# Shaping a minibinder for an Angiostrongylus SCP domain-containing protein

Our target is an SCP domain-containing protein from Angiostrongylus.

Target sequence: MFRIAMTVFCCALLQSSECNGGFKKPFGCQGSAISDQTRDDVLSFFNFIRARVALGQYREFGLSSASDMNKLRWDCDLEAVAKGSVLDCPERASFSASTNAVNFNYYGPYMAEEVLRSPITASMWKWIGIANAGWPADNVFNGNEALRSFANMISANATAAGCYSATCKDRASSACFFSQPEVQVGTLVYSSGNPCGNAGQCTSPKSGLCENGLCVIAV

Starting binder: SKKKEIAKIVYEFLKENYNNKKRMIEFLKIFAGAGDFLKELIEEILENFDNLSKDEIAEVFEKKLDKIE

This is the structural model for those sequences.
């Protein structure tokens, strides 16, 4: 009896997407409909794109390699803000109490059932507007709204993200909030330069740790 | 093309972040259900998924990408 409780408790204590495949620490976001698997999928996607930008793997889209690109962590407080912003499945973000950068997406009506089961996972691909022409060569946001969600996602100074989605019958609203303020016209999105590597090139993180071209913030 | 480049991003993310076929299938179904421009490509991969290894899925994906504009 208590062995069954210990098994369930073990999965809850680790950030694990699968108990049978390995154990990971839980993200610890209580009272939320978003699963740890969904959090890991979204976070991994954001960090994948940030790493490829930092490593210079999107030069054909006009994106230079980056210095000091931070690796994102998940933030349950940002998830809670996202939850408030998607209540009742609005077609547009209306949460005026936060100045944090937000990526928002709406699906509806008559979505496929697979999308309804994980609207945030479906939405994260909408924010990779990297193929849109017009990325500014100096990496300074120029006010092109078609690039805003991508700019928010690759902002070097961001250290955390939190997301939520709400499903309303045949509609869904999804939002991701980032730790930095909304990008403004004239704001540098990221600095061109050599990504972190052997030389300890992270000047922002305290420890200078580097993973896949991303600066890991030591806590 | 724009379609081809985004399809490559999707594929490379799946390859780097999922090491089991079940997880890749789950993710591909969500993306196909969203009515994305890759729907036809993804549905063709899913039709053969039971018989393909991770590397064979990659090869099918790459061959289909070459047919996108």
């Amino acid at each position: 009896m208590f062995r069954i409780a210990m098994t369930v408790f073990c999965c809850a204590l680790l950030q694990s997407s699968e108990c049978n495949g390995g154990f990971k620490k839980p993200f610890g976001c209580q009272g939320s409909a978003i699963s740890d698997q969904t959090r890991d999928d979204v976070l991994s996607f954001f960090n994948f794109i940030r790493a490829r930008v930092a490593l210079g793997q999107y030069r054909e889209f006009g994106l230079s390699s980056a210095s000091d690109m931070n690796k994102l962590r998940w933030d349950c407080d940002l998830e809670a803000v996202a939850k408030g912003s998607v209540l009742d499945c609005p077609e547009r973000a209306s949460f005026s109490a936060s100045t944090n950068a937000v990526n928002f997406n709406y699906y509806g009506p008559y979505m496929a059932e697979e999308v309804l089961r994980s609207p945030i996972t479906a939405s994260m691909w909408k924010w990779i507007g990297i193929a849109n022409a017009g990325w500014p060569a100096d990496n300074v946001f120029n006010g092109n709204e078609a690039l805003r969600s991508f700019a928010n996602m690759i902002s070097a100074n961001a250290t955390a993200a939190g997301c939520y989605s709400a499903t309303c019958k045949d509609r869904a609203s999804s939002a991701c909030f980032f730790s930095q303020p909304e990008v403004q016209v004239g704001t540098l999105v990221y600095s061109s330069g050599n990504p972190c590597g052997n030389a300890g090139q992270c000047t922002s993180p305290k420890s200078g740790l580097c993973e896949n071209g991303l600066c890991v913030i030591a806590v | 093309s724009k379609k081809k480049e985004i399809a490559k991003i999707v594929y490379e993310f799946l390859k780097e972040n999922y090491n089991n076929k079940k997880r890749m299938i789950e993710f591909l179904k969500i993306f196909a259900g969203a009515g994305d421009f890759l729907k036809e490509l993804i549905e063709e991969i899913l039709e053969n998924f039971d018989n393909l290894s991770k590397d064979e899925i990659a090869e099918v994906f790459e061959k289909k990408l070459d047919k996108i504009e």

Every structure and binding effect here is computed rather than measured, so any of them may be mistaken.

## 1. E16R and N17Q

Let's begin in the binder's first helix with E16R and N17Q. E16 rests against target F48, while N17 grazes target S44 and F48.

The pair is predicted to be beneficial, so this candidate becomes the parent, the design we build on. R16 keeps the F48 contact, Q17 brushes target D40 and S44, and binder I6 and I9 gain packing on target F61. Removing a negative charge near an acidic patch may help, though we cannot separate the mutations.

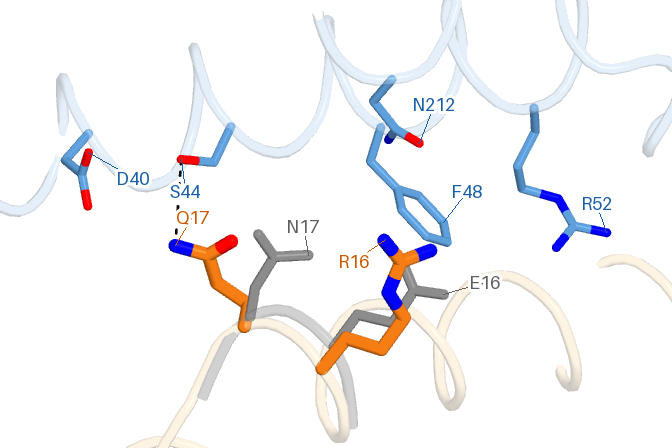
E16R and N17Q, with old side chains gray, new ones orange, and target residues including D40, S44 and F48 blue. Each close-up shows one of several predicted models, with close polar atoms joined by dashes; some don't hold up in repeat predictions, and the text doesn't count them.

## 2. E12D and Y18F

Next come E12D and Y18F. E12, in helix 1, lightly touches target F48; Y18, in the following loop, hydrogen-bonds to target D41.

This candidate is predicted to be strongly deleterious, and it cannot be placed reliably on the target. Phenylalanine lacks tyrosine's hydroxyl, so losing the D41 bond is a plausible cause.

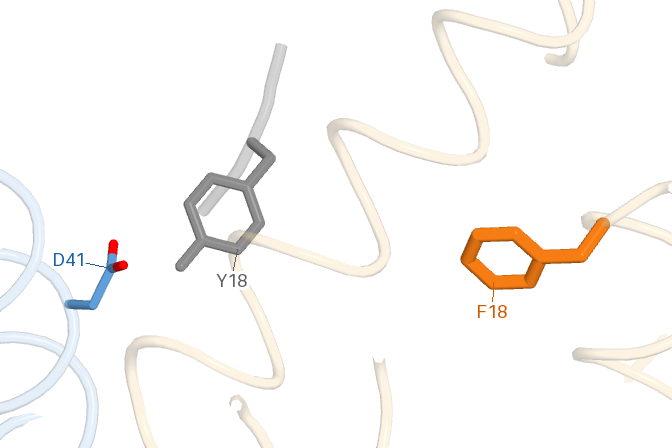
Y18F laid onto the parent's pose beside target D41.

## 3. V10W and F13N

Now consider V10W and F13N, midway along helix 1. V10 just reaches target I128, and F13 nestles against target S44, F45 and F48.

The predicted effect is strongly deleterious, with no dependable binding geometry. Small, polar asparagine probably cannot replace a ring among aromatic neighbors, although the bulky tryptophan could also interfere.

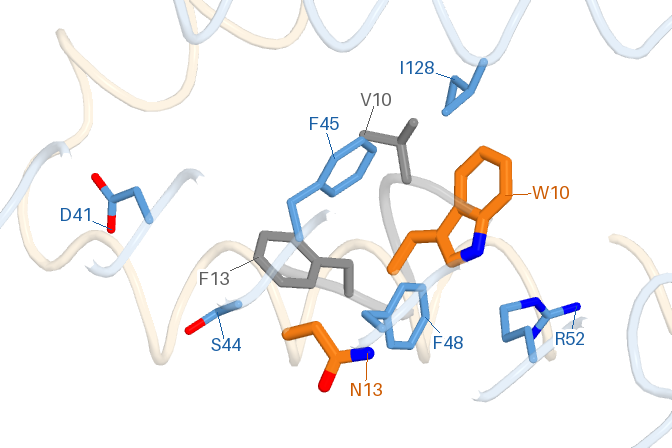
V10W and F13N superimposed on the parent's pose near target F45, F48 and I128.

## 4. I9E and E12D

On the same helix, we pair I9E with E12D. I9 packs against target R52, Y58 and F61, while E12 skims target F48.

Together they are predicted to be strongly deleterious, and the binder's placement becomes uncertain. The likely problem is burying a carboxylate where isoleucine meets aromatic rings.

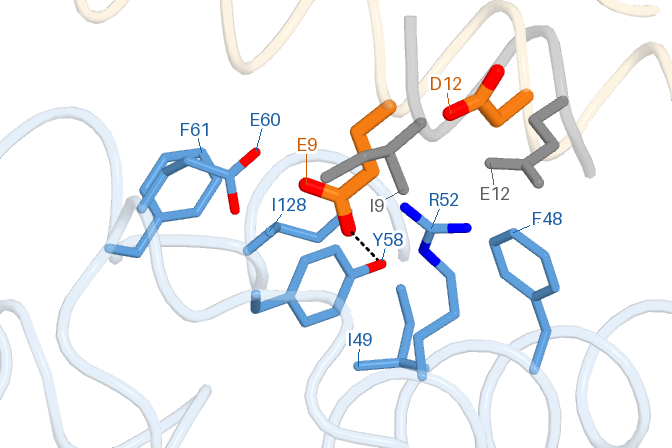
I9E and E12D with target F48, R52, Y58 and F61.

## 5. K2R and A34H

Here each helix gets a mutation, K2R in the first and A34H in the second. K2 lies against target F61, and A34 against target Y107 and A122.

The combination is predicted to be strongly deleterious. No convincing complex emerges. Since K2R preserves the charge, we might suspect that histidine is too large for alanine's space.

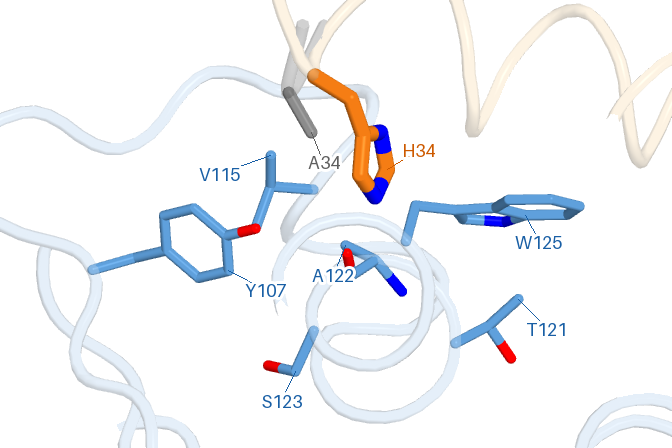
A34H among target Y107, V115, A122 and W125.

## 6. K2E and R23Y

What about K2E with R23Y? K2 contacts target F61. R23, in helix 2, leans on target Q37 and forms a salt bridge with target D41.

This pair is predicted to be strongly deleterious, leaving the binding mode unresolved. Tyrosine cannot keep the salt bridge, though the charge reversal at binder position 2 might matter too.

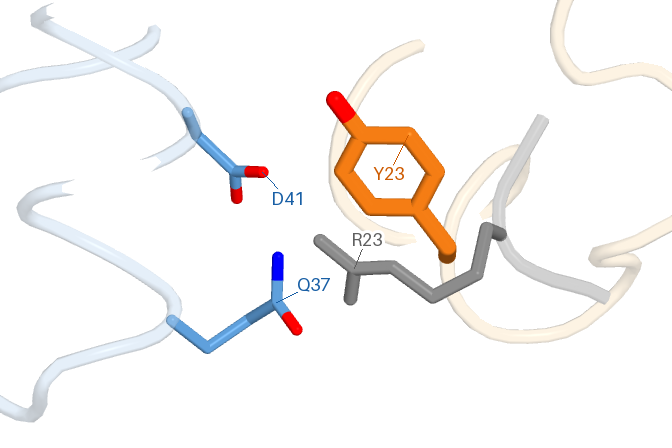
R23Y laid onto the parent's pose beside target Q37 and D41.

## 7. I6E and V10K

I6E and V10K put charges in place of two hydrophobic residues in helix 1. I6 packs against target F61 and I128, while V10 only grazes I128.

The candidate is predicted to be beneficial and becomes our parent. E6 makes glancing contacts, but K10 lies against target W125 and I128. Binder F13 and L14 also gain W125 contacts, while binder F37 loses its own. Lysine's long hydrocarbon stem may reach a surface that valine cannot, with E6 perhaps balancing its charge one turn away.

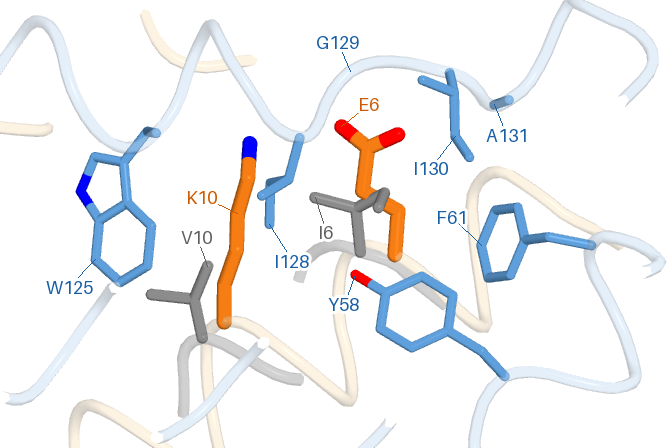
I6E and V10K with target F61, W125, I128 and A131.

## 8. R23Y

Now we take R23Y alone, replacing the arginine that touches target Q37 and pairs with target D41.

By itself, the mutation is predicted to be strongly deleterious, with no trustworthy pose. This time we can assign the damage, and the lost charge pairing is its likeliest explanation.

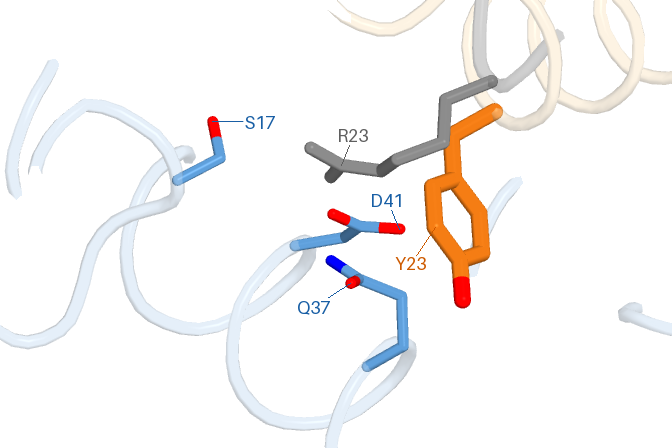
R23Y superimposed on the parent's pose near target S17, Q37 and D41.

## 9. G33I

G33I adds a branched side chain to helix 2, where glycine lightly contacts target M111, A112 and V115.

Its predicted effect is deleterious, so we keep the parent. I33 does pack against target E114 and V115, and contacts with target D41 shift from binder F27 to Q17 and Y18. Perhaps the added bulk nudges the helix out of position.

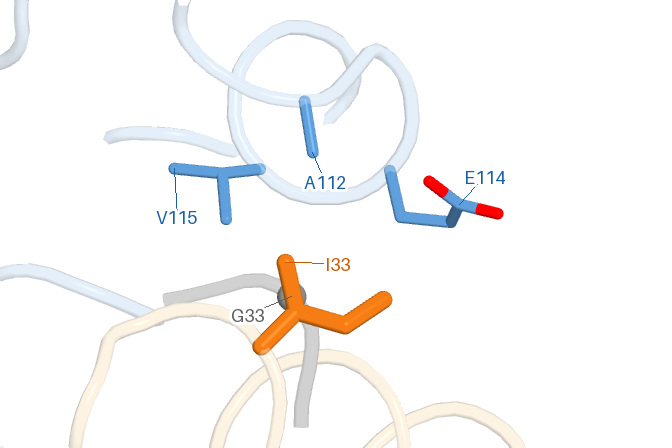
G33I facing target A112, E114 and V115.

## 10. F31Y and G33V

Staying in helix 2, we combine F31Y and G33V. F31 rests on target W125, and G33 skims target M111, A112 and V115.

These mutations are predicted to be deleterious. V33 meets A112 and V115, but Y31 holds no consistent target contact, and binder F13 also loses W125. The hydroxyl may suit this hydrophobic patch poorly, and bulk at position 33 may again hurt.

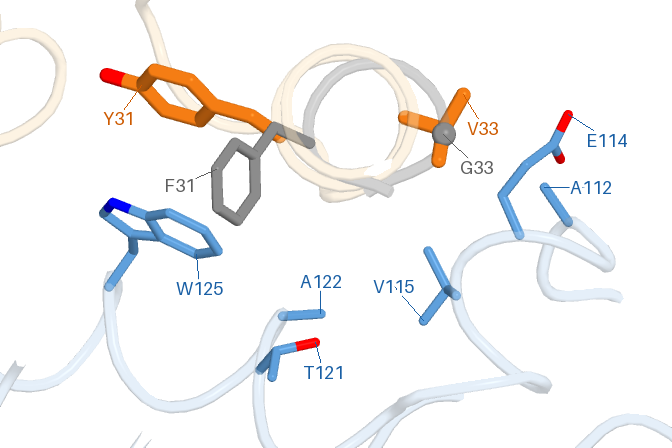
F31Y and G33V with target A112, V115 and W125.

## 11. E12D and A34Y

Our next candidate carries E12D and A34Y. In the current parent, E12 packs against target F48 and A34 against target Y107.

The change is predicted to be deleterious. D12 gains a salt bridge to target R52, and Y34 contacts target Y107 and A122. However, binder K29 and I30 lose target E114, and binder F13 loses target W125. A large ring at position 34 may displace more than it contributes.

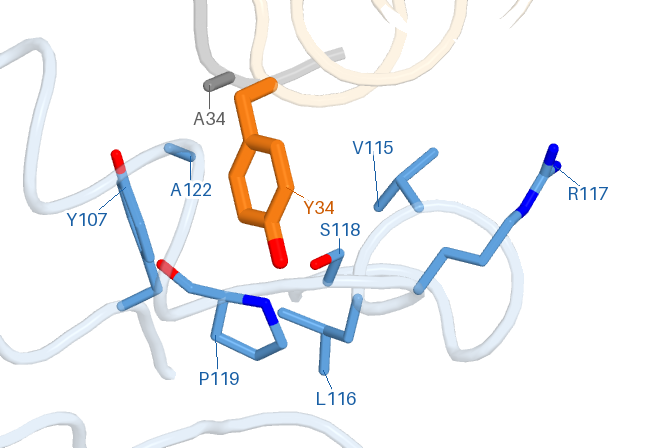
A34Y near target Y107, V115 and A122.

## 12. E5I and F13Y

Back in helix 1, we have E5I and F13Y. E5 touches target F61 and the like-charged E60. F13 sits among target S44, F45, F48 and W125.

This pairing is predicted to be deleterious. I5 removes the apparent repulsion, and Y13 hydrogen-bonds to target S44 and the D41 backbone, yet binder K2, I9 and K10 all lose some packing. Accommodating the hydroxyl might shift the helix, but either mutation could be responsible.

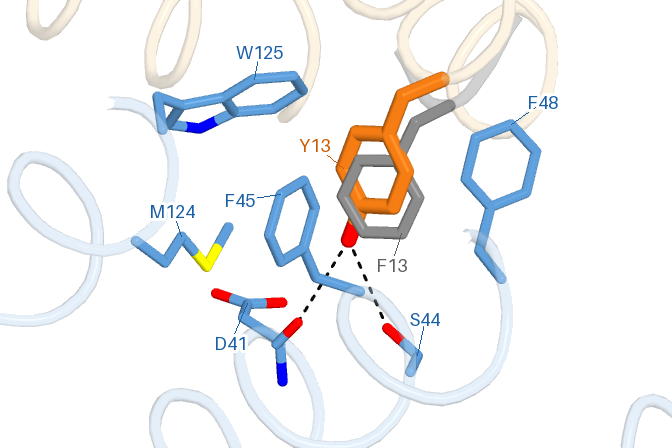
F13Y among target D41, S44, F45, F48 and W125.

## 13. Q17Y

Q17Y revisits the end of helix 1, where glutamine only brushes target D41 and S44.

The mutation is predicted to be beneficial, and we carry it forward. Y17 hydrogen-bonds to D41, binder R16 trades its packing on target F48 for a hydrogen bond to S44, and binder I9 picks up F48. The longer, stiffer tyrosine probably presents its donor to D41 more effectively.

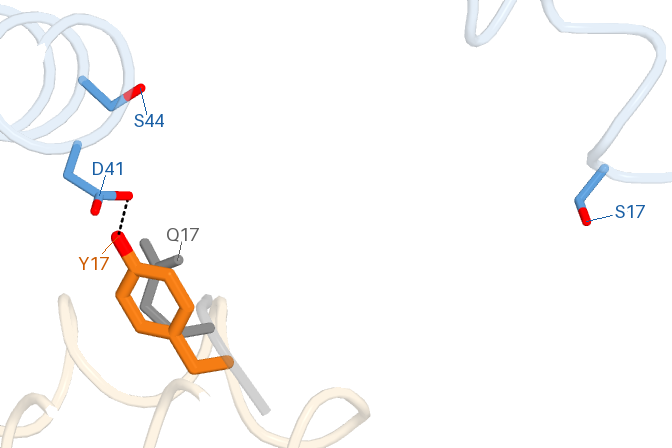
Q17Y beside target D41 and S44.

## 14. R16E and A34M

R16E restores the starting glutamate, alongside A34M. In the parent, R16 hydrogen-bonds to target S44 and A34 touches target Y107.

We get a candidate that is predicted to be strongly deleterious. E16 gives up the hydrogen bond and merely grazes target F48. M34 meets target A122, while binder I9, I30 and F31 lose contacts. Both returning a negative charge and enlarging position 34 could contribute.

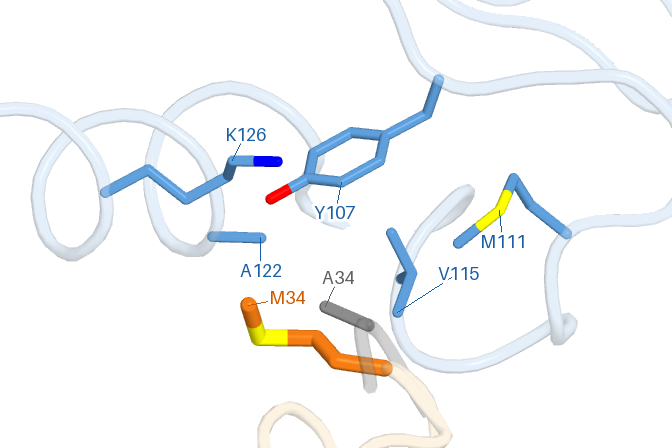
A34M with target Y107, V115 and A122.

## 15. E26K and F31M

Now take E26K and F31M in helix 2. E26 has no persistent target contact, whereas F31 packs against target T121, A122 and W125.

The pair is predicted to be beneficial, and we keep both. K26 also lacks a steady partner. M31 retains W125, which binder F13 and F27 now contact too, although binder I30 loses T121. Flexible methionine may let its neighbors settle around the tryptophan. The contacts do not explain any contribution from K26.

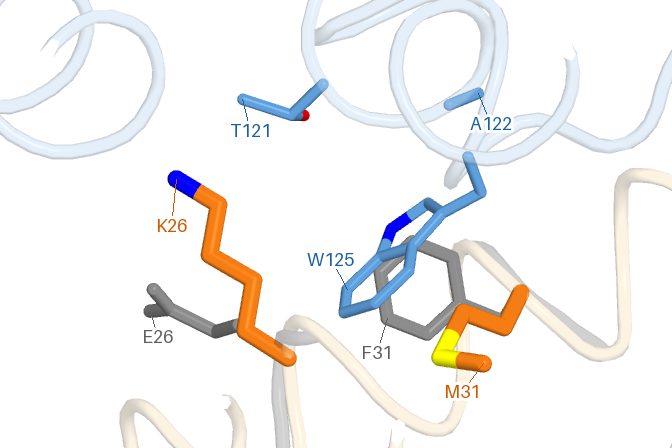
E26K and F31M with target T121, A122 and W125.

## What this target wants

Candidate 15 is our best design, with a large predicted improvement over the start. It carries I6E, V10K, E16R, N17Y, E26K and F31M.

Final binder: SKKKEEAKIKYEFLKRYYNNKKRMIKFLKIMAGAGDFLKELIEEILENFDNLSKDEIAEVFEKKLDKIE

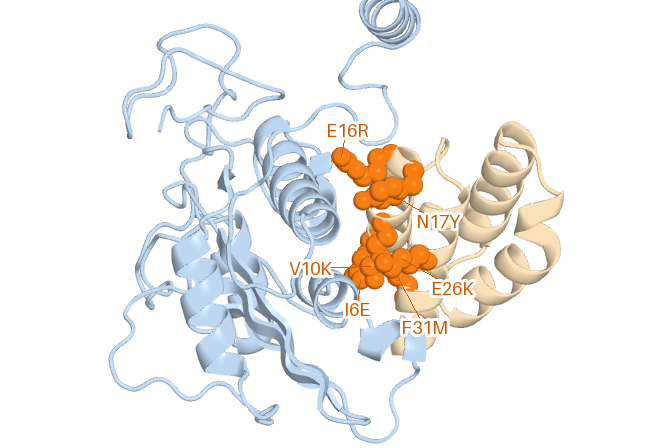
The final complex, with the target pale blue, the binder pale orange, and side chains that differ from the start as orange spheres.

So what should you take away? The predictions favor a hydrophobic center: binder I9 against target Y58 and F61, and binder F13 against target F45 and F48. Around target W125, they favor nonpolar surface from binder F13, L14 and F27, together with flexible K10 and M31.

At the polar edge, they favor a positive charge at binder position 23 and a tyrosine at 17, both facing target D41, with binder R16 donating a hydrogen bond to target S44.

They also favor keeping binder Y18 and leaving positions 33 and 34 small. Candidates with a charge at 9, or added polarity at 13 or 31, fare worse, although most of these lessons come from paired mutations. The clearest predicted cost is replacing binder R23 with tyrosine and giving up its salt bridge.